# Reading a minibinder interface, one edit at a time

An arginine, long and positively charged, stands at one end of a strand in our target, a C-type lysozyme inhibitor domain-containing protein from Gluconobacter. A 94-residue minibinder lies against this strand and its neighbours. All structures and outcomes here come from computer prediction, so real binding may differ.

Target sequence: MMKKCSISVLSVLCLATGLAQAAPTGSLKIPLPSGVKVDRQMAVYTCSAQDENAKDLLAALPKNPVTAQYLNAGDISLAVLQIRGQTQVFSNVIAADGAKYTAAQYVWWSKGDEVLFSSAMDDKALVTCRATTKR

Starting binder sequence: SIESFSKEVQEYIYTAIKVAKKYGFKLIGISVEQDDEERTITLTFKNKKGELVWAVLFVDVATDRVERVDAVAEDKKNIDIFKKILDPLEELLQ

Computed backbone of the complex, before any changes:
């Protein structure tokens, strides 16, 4: 009986509310060559549907504000965000402009302080996300 | 509750509440997300018109120190408002 997020082991104790204990989270480990440094940056966005066609796509993101984590280590470039309540890791792909990332059907295309979020399964749906202007 | 956070985090939260209130925004929620390295605390503010602004605190789990702050507005026309919230929070950073 480990301290898992599942509280079903003894529901009676969950009603006591006396235990404020963080559940362990899973992690992925990727070995890197000696001397490679990991750069981790968080970005915060407000996302909106372009029109009615993007309503379901917008619902795949968390409610605003949407947080994205960018990880860079040597040639590795990843974007990490929540899609339908699950952590998704987006891999960087070649793009003529900005930084483009893909995971499953989703495309997260960062261009300046704007992100175009789309799905290969629905070419009519576009979500636009905006970051805080730092200047 | 706000009292469950460290004193440093509480200072940021109360500063954000004070500044947001000055511009007609009331705190309506606090959410916390955490991984092994970073705790993200999101403060949600709403004005009488129903417009939303957020302040976001990034806390290092190992040191329990606020490492970075951000602010975002739902509507472009509130751009100046989130900067007014952000600037005092950035002045607290070390």
């Amino acid at each position: 009986m480990m301290k898992k997020c599942s509280i079903s082991v003894l529901s009676v104790l969950c009603l006591a509310t006396g235990l404020a204990q963080a559940a362990p989270t899973g992690s992925l480990k990727i070995p890197l060559p000696s001397g490679v440094k990991v750069d981790r940056q968080m970005a915060v966005y407000t996302c909106s549907a372009q029109d009615e066609n993007a309503k379901d796509l917008l619902a795949a993101l968390p409610k605003n504000p949407v947080t994205a984590q960018y990880l860079n280590a040597g040639d590795i470039s990843l974007a990490v965000l929540q899609i339908r309540g699950q952590t998704q890791v987006f891999s960087n792909v070649i793009a003529a402009d900005g930084a483009k990332y893909t995971a499953a059907q989703y495309v997260w295309w960062s261009k300046g302080d704007e992100v175009l979020f789309s799905s290969a399964m629905d070419d009519k749906a576009l979500v636009t996300c905006r970051a805080t202007t730092k200047r | 509750s706000i009292e469950s956070f460290s004193k440093e985090v509480q200072e940021y939260i109360y500063t954000a509440i004070k500044v947001a209130k000055k511009y007609g925004f009331k705190l309506i929620g606090i959410s916390v997300e955490q991984d092994d390295e970073e705790r993200t605390i999101t403060l949600t503010f709403k004005n009488k018109k129903g417009e939303l602004v957020w302040a976001v605190l990034f806390v290092d789990v190992a040191t329990d120190r606020v490492e970075r702050v951000d602010a975002v507005a739902e509507d472009k026309k509130n751009i100046d408002i989130f900067k007014k919230i952000l600037d005092p929070l950035e002045e607290l950073l070390q």

Each step makes one edit to the best design so far and is judged against it. Only improvements are carried forward.

## 1. W54Y

The binder's W54, in strand 3, rests against target N64 and P65 and hydrogen-bonds to the N64 backbone. What is the expected outcome of W54Y?

Result: Probably unchanged binding, so W54 stays. The pose shifts, and tyrosine loses the hydrogen bond but keeps both packing partners and adds target T46. Binder E74 now bonds to N64, which may compensate.

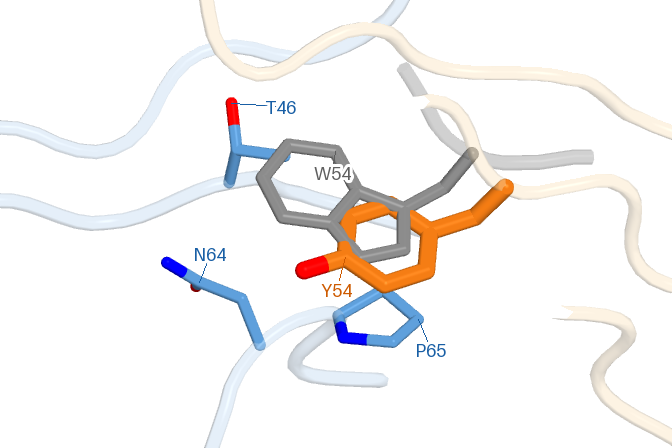
W54Y beside target T46, N64 and P65, with the old side chain gray, the new one orange and target residues blue. These views use one predicted model apiece and draw its polar contacts as dashes; only those that persist from model to model count as bonds in the text.

## 2. E38I

In binder strand 2, E38 lies against that arginine, target R40, and forms a salt bridge with it. Does E38I strengthen, weaken or preserve binding?

Result: Strengthens it, by this prediction, and E38I is kept. Isoleucine gives up the bridge but still touches R40, whose hydrocarbon stem may suit a nonpolar neighbour. Elsewhere, binder E90 gains a salt bridge to target R135, while binder R68 stops packing against target M42.

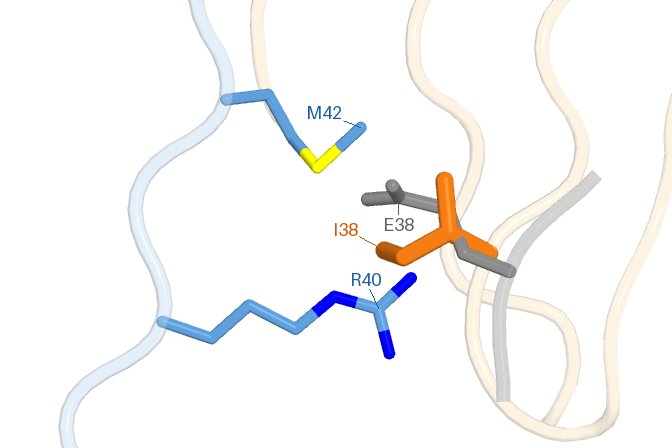
E38I with target R40 and M42.

## 3. A73N

Binder A73, in strand 4, hydrogen-bonds through its backbone to target T46. Is predicted binding diminished by A73N?

Result: No, it is about the same, and A73 stays. The pose shifts but the bond survives, probably because it does not depend on the side chain.

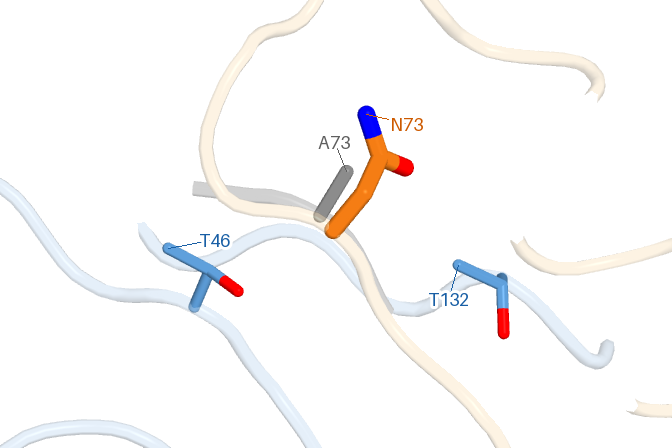
A73N with target T46 and T132.

## 4. R68Q

Also in strand 4, binder R68 hydrogen-bonds to the backbone of target M42. Is R68Q an improvement or a regression?

Result: A large predicted improvement, and R68Q is kept. In a shifted pose, glutamine retains the bond and also nestles against M42. Binder V72 reaches target Y45, while binder D35 loses its salt bridge to target R40. Closer packing and the removal of a positive charge near target R40 and R135 may both help.

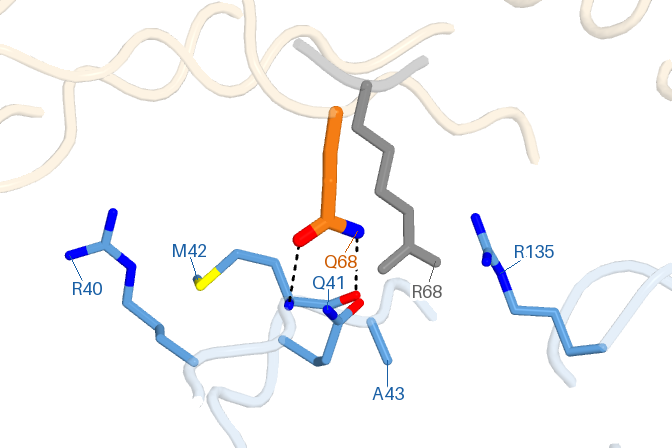
R68Q with target R40, Q41, M42, A43 and R135.

## 5. Q68I

Binder Q68 now both touches target M42 and bonds to its backbone. Judge Q68I: does predicted binding drop?

Result: Yes, it drops, so Q68 stays. Isoleucine still touches M42, but its side chain cannot hydrogen-bond. It apparently gains nothing to offset that loss.

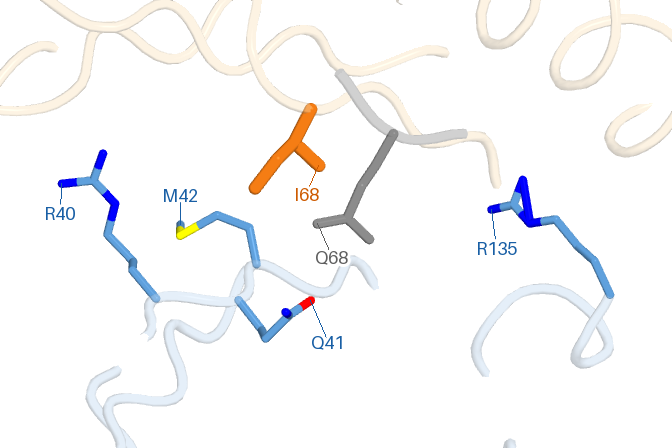
Q68I with target R40, Q41, M42 and R135.

## 6. F82A

F82, in binder helix 2, leans on T132 in a target loop. What outcome would you expect from F82A?

Result: Improved binding is predicted, and F82A is kept. Alanine only grazes T132, but binder I79 and K83 now pack against that threonine. Removing the bulky ring may let the helix and loop settle together.

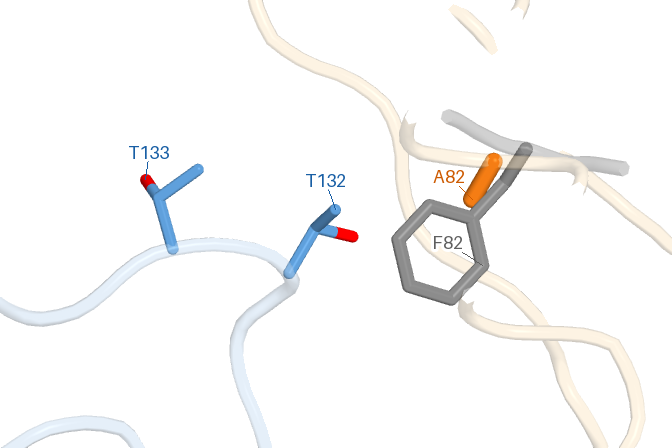
F82A with target T132 and T133.

## 7. A71Y

The backbone of binder A71, in strand 4, hydrogen-bonds to target T132. What is your estimate: does A71Y strengthen, weaken or preserve binding?

Result: Weakens it greatly, by this prediction, so A71 stays. Tyrosine keeps the bond and adds packing against T132, but binder D70 loses its hydrogen bond to the backbone of target V44. The large ring may crowd the site and disturb the fit between the strands.

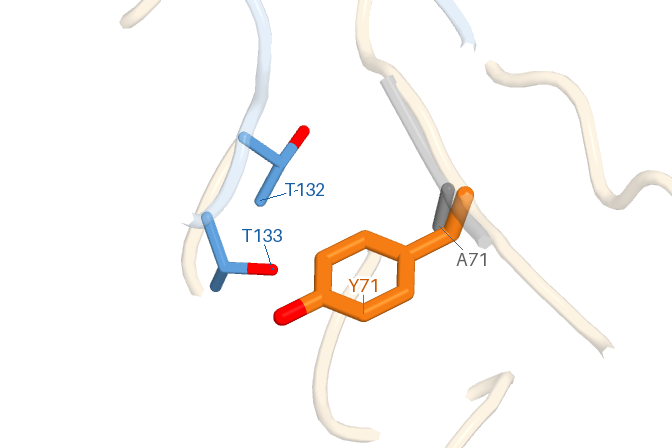
A71Y with target T132 and T133.

## 8. V69P

Binder V69 sits in strand 4 without any lasting contact with the target. Is predicted binding diminished by V69P?

Result: No, it is essentially unchanged, and V69 stays. Proline makes no consistent contact either. It often disrupts strands, and the contacts do not explain why it is tolerated here.

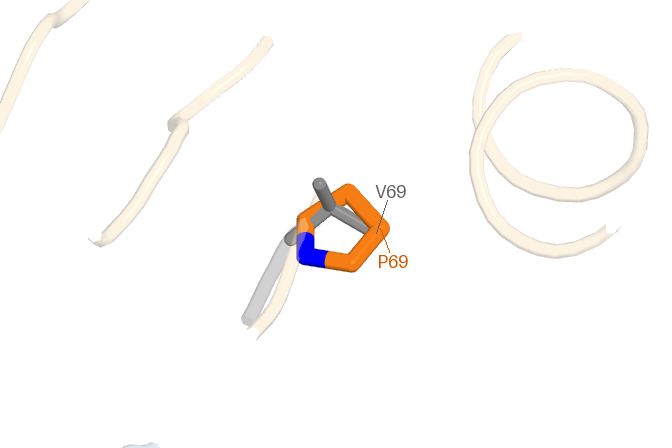
V69P, with no target residue near enough to draw.

## 9. E37D

From a binder loop, E37 forms a salt bridge with target R40. Is E37D an improvement or a regression?

Result: Neither; predicted binding is on par, and E37 stays. The shorter aspartate hardly reaches R40, suggesting that this bridge contributes little.

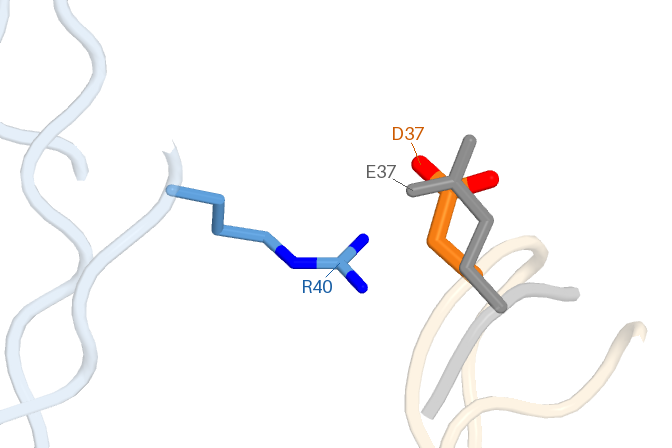
E37D with target R40.

## 10. V56K

Binder V56, in strand 3, sits against target V44. Judge V56K: does predicted binding drop?

Result: No, it holds steady, and V56 stays. Lysine touches target V44 and P65 and hydrogen-bonds to target T67, while binder T42 loses contact with P65. Its hydrocarbon stem probably stands in for valine.

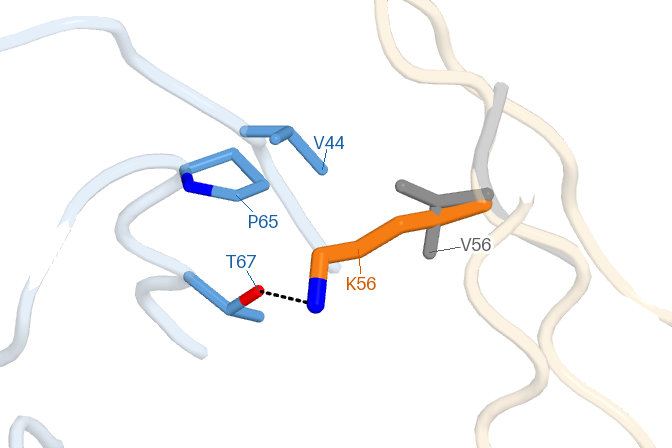
V56K with target V44, P65 and T67, the old binder overlaid on the new pose.

## 11. W54Y

In the best design so far, binder W54 still touches target N64 and P65, now without its hydrogen bond. What is the expected outcome of W54Y in this setting?

Result: Probably unchanged binding again, so W54 stays. Tyrosine keeps both contacts and adds target T46, which binder V72 also reaches. Binder E74 touches and bonds to target N64. Either aromatic ring seems to cover this patch adequately.

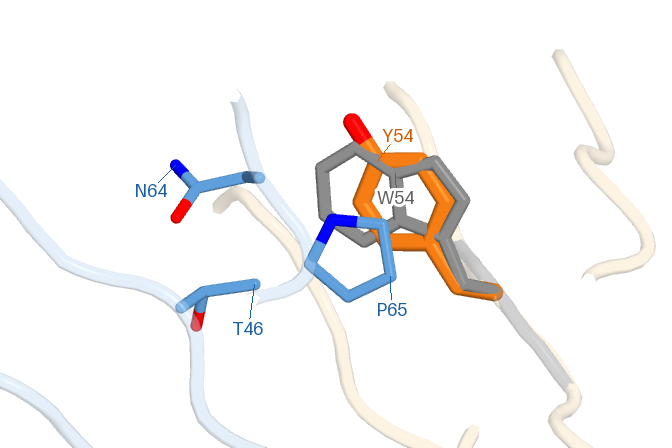
W54Y with target T46, N64 and P65, the old binder overlaid on the new pose.

## 12. F58W

F58, in binder strand 3, covers target M42, V44 and T67. Does F58W strengthen, weaken or preserve binding?

Result: Preserves it, by this prediction, and F58 stays. Tryptophan keeps those partners and adds target A43, while binder Q68 reaches target Q41. Phenylalanine may already bury most of the useful surface.

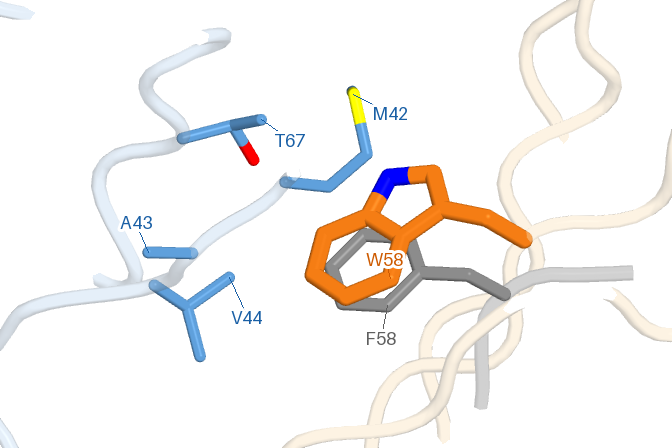
F58W with target M42, A43, V44 and T67.

## 13. E37W

Return to binder E37 and its salt bridge with target R40. Is predicted binding diminished by E37W?

Result: No, it remains comparable, and E37 stays. Tryptophan merely brushes R40. As with aspartate, the bridge appears dispensable, perhaps because water competes for the charges in this loop.

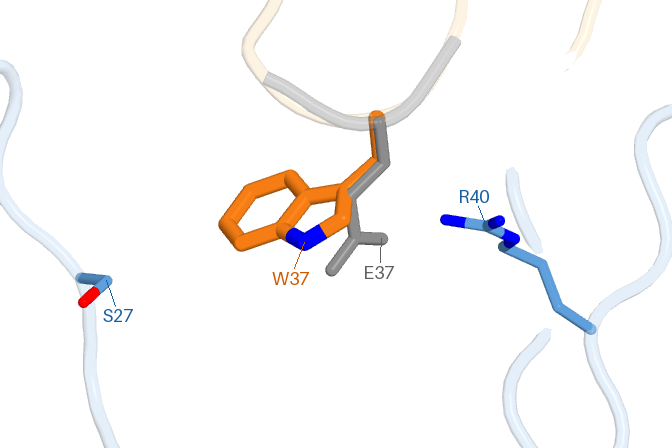
E37W with target S27 and R40.

## 14. I79T

Binder I79, in helix 2, rests on target T132. Is I79T an improvement or a regression?

Result: Neither; it is predicted to perform on par, and I79 stays. Threonine still touches T132 and adds a hydrogen bond to target R130, which may balance its smaller nonpolar surface.

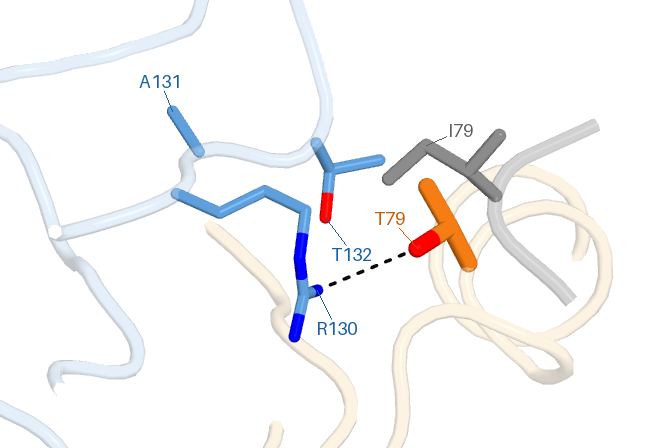
I79T with target R130, A131 and T132.

## 15. Q68F

Binder Q68 still lies against target M42 and bonds to its backbone. Judge Q68F: does predicted binding drop?

Result: No, it holds steady, and Q68 stays. Phenylalanine loses the bond, as isoleucine does, but spreads across target R40, Q41 and M42. This broader contact plausibly makes up the difference.

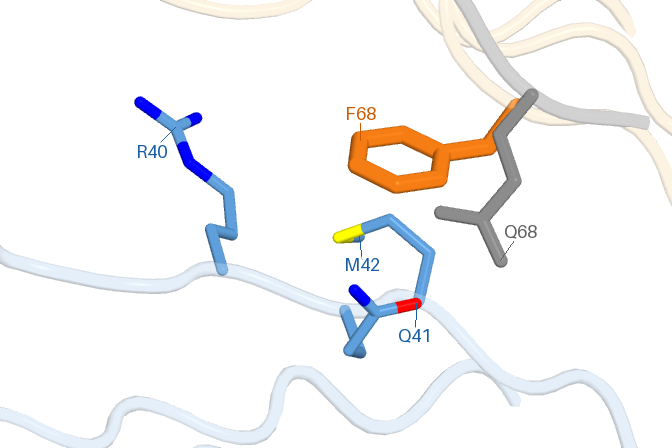
Q68F with target R40, Q41 and M42.

## 16. A73I

Binder A73 still makes its backbone hydrogen bond to target T46. What is the expected outcome of A73I?

Result: Probably unchanged binding, so A73 stays. The bond persists, again suggesting that the backbone is what matters here. Binder D60 gains a salt bridge to target R40 and binder A82 meets target T132, with no evident benefit.

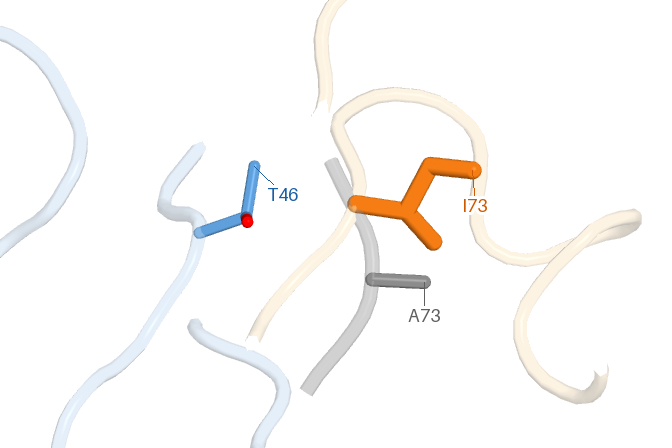
A73I with target T46.

## What this target wants from a binder

The best design overall carries E38I, R68Q and F82A. It is predicted to bind far better than the start, and its interface is modelled with confidence.

Final binder sequence: SIESFSKEVQEYIYTAIKVAKKYGFKLIGISVEQDDEIRTITLTFKNKKGELVWAVLFVDVATDRVEQVDAVAEDKKNIDIAKKILDPLEELLQ

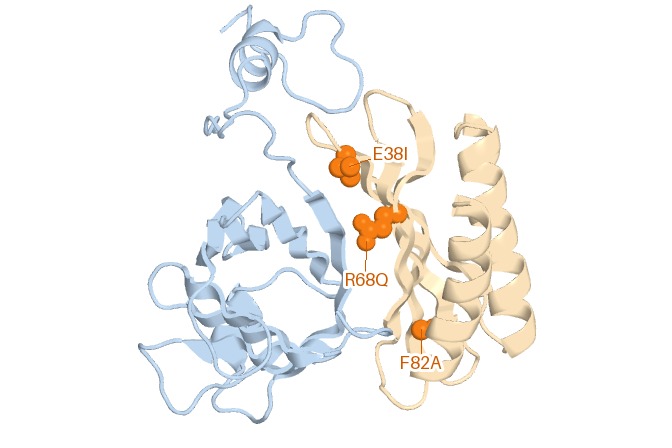
The whole final complex, with the target pale blue, the binder pale orange and side chains that differ from the start as orange spheres.

The predictions favor a binder whose strand 4 is fastened by hydrogen bonds: Q68 and D70 to the backbone of target M42 and V44, and the backbones of A71 and A73 to target T132 and T46. Position 68 does best with a neutral side chain that either hydrogen-bonds, like glutamine, or packs broadly, like phenylalanine. Arginine and isoleucine fare worse there.

Around this strand, binder W54, V56, F58 and V72 cover the surface formed by target M42, V44, Y45, N64 and P65. The aromatic swaps at binder positions 54 and 58 are tolerated, as is lysine at 56. Near target R40, the predictions prefer isoleucine to glutamate at binder position 38 and show no need for the salt bridge from position 37.

Beside target T132, they favor alanine over an aromatic ring at binder positions 71 and 82, with tyrosine at 71 the clearest thing to avoid. Extra contacts alone often leave predicted binding unchanged, so weigh each one against what it displaces.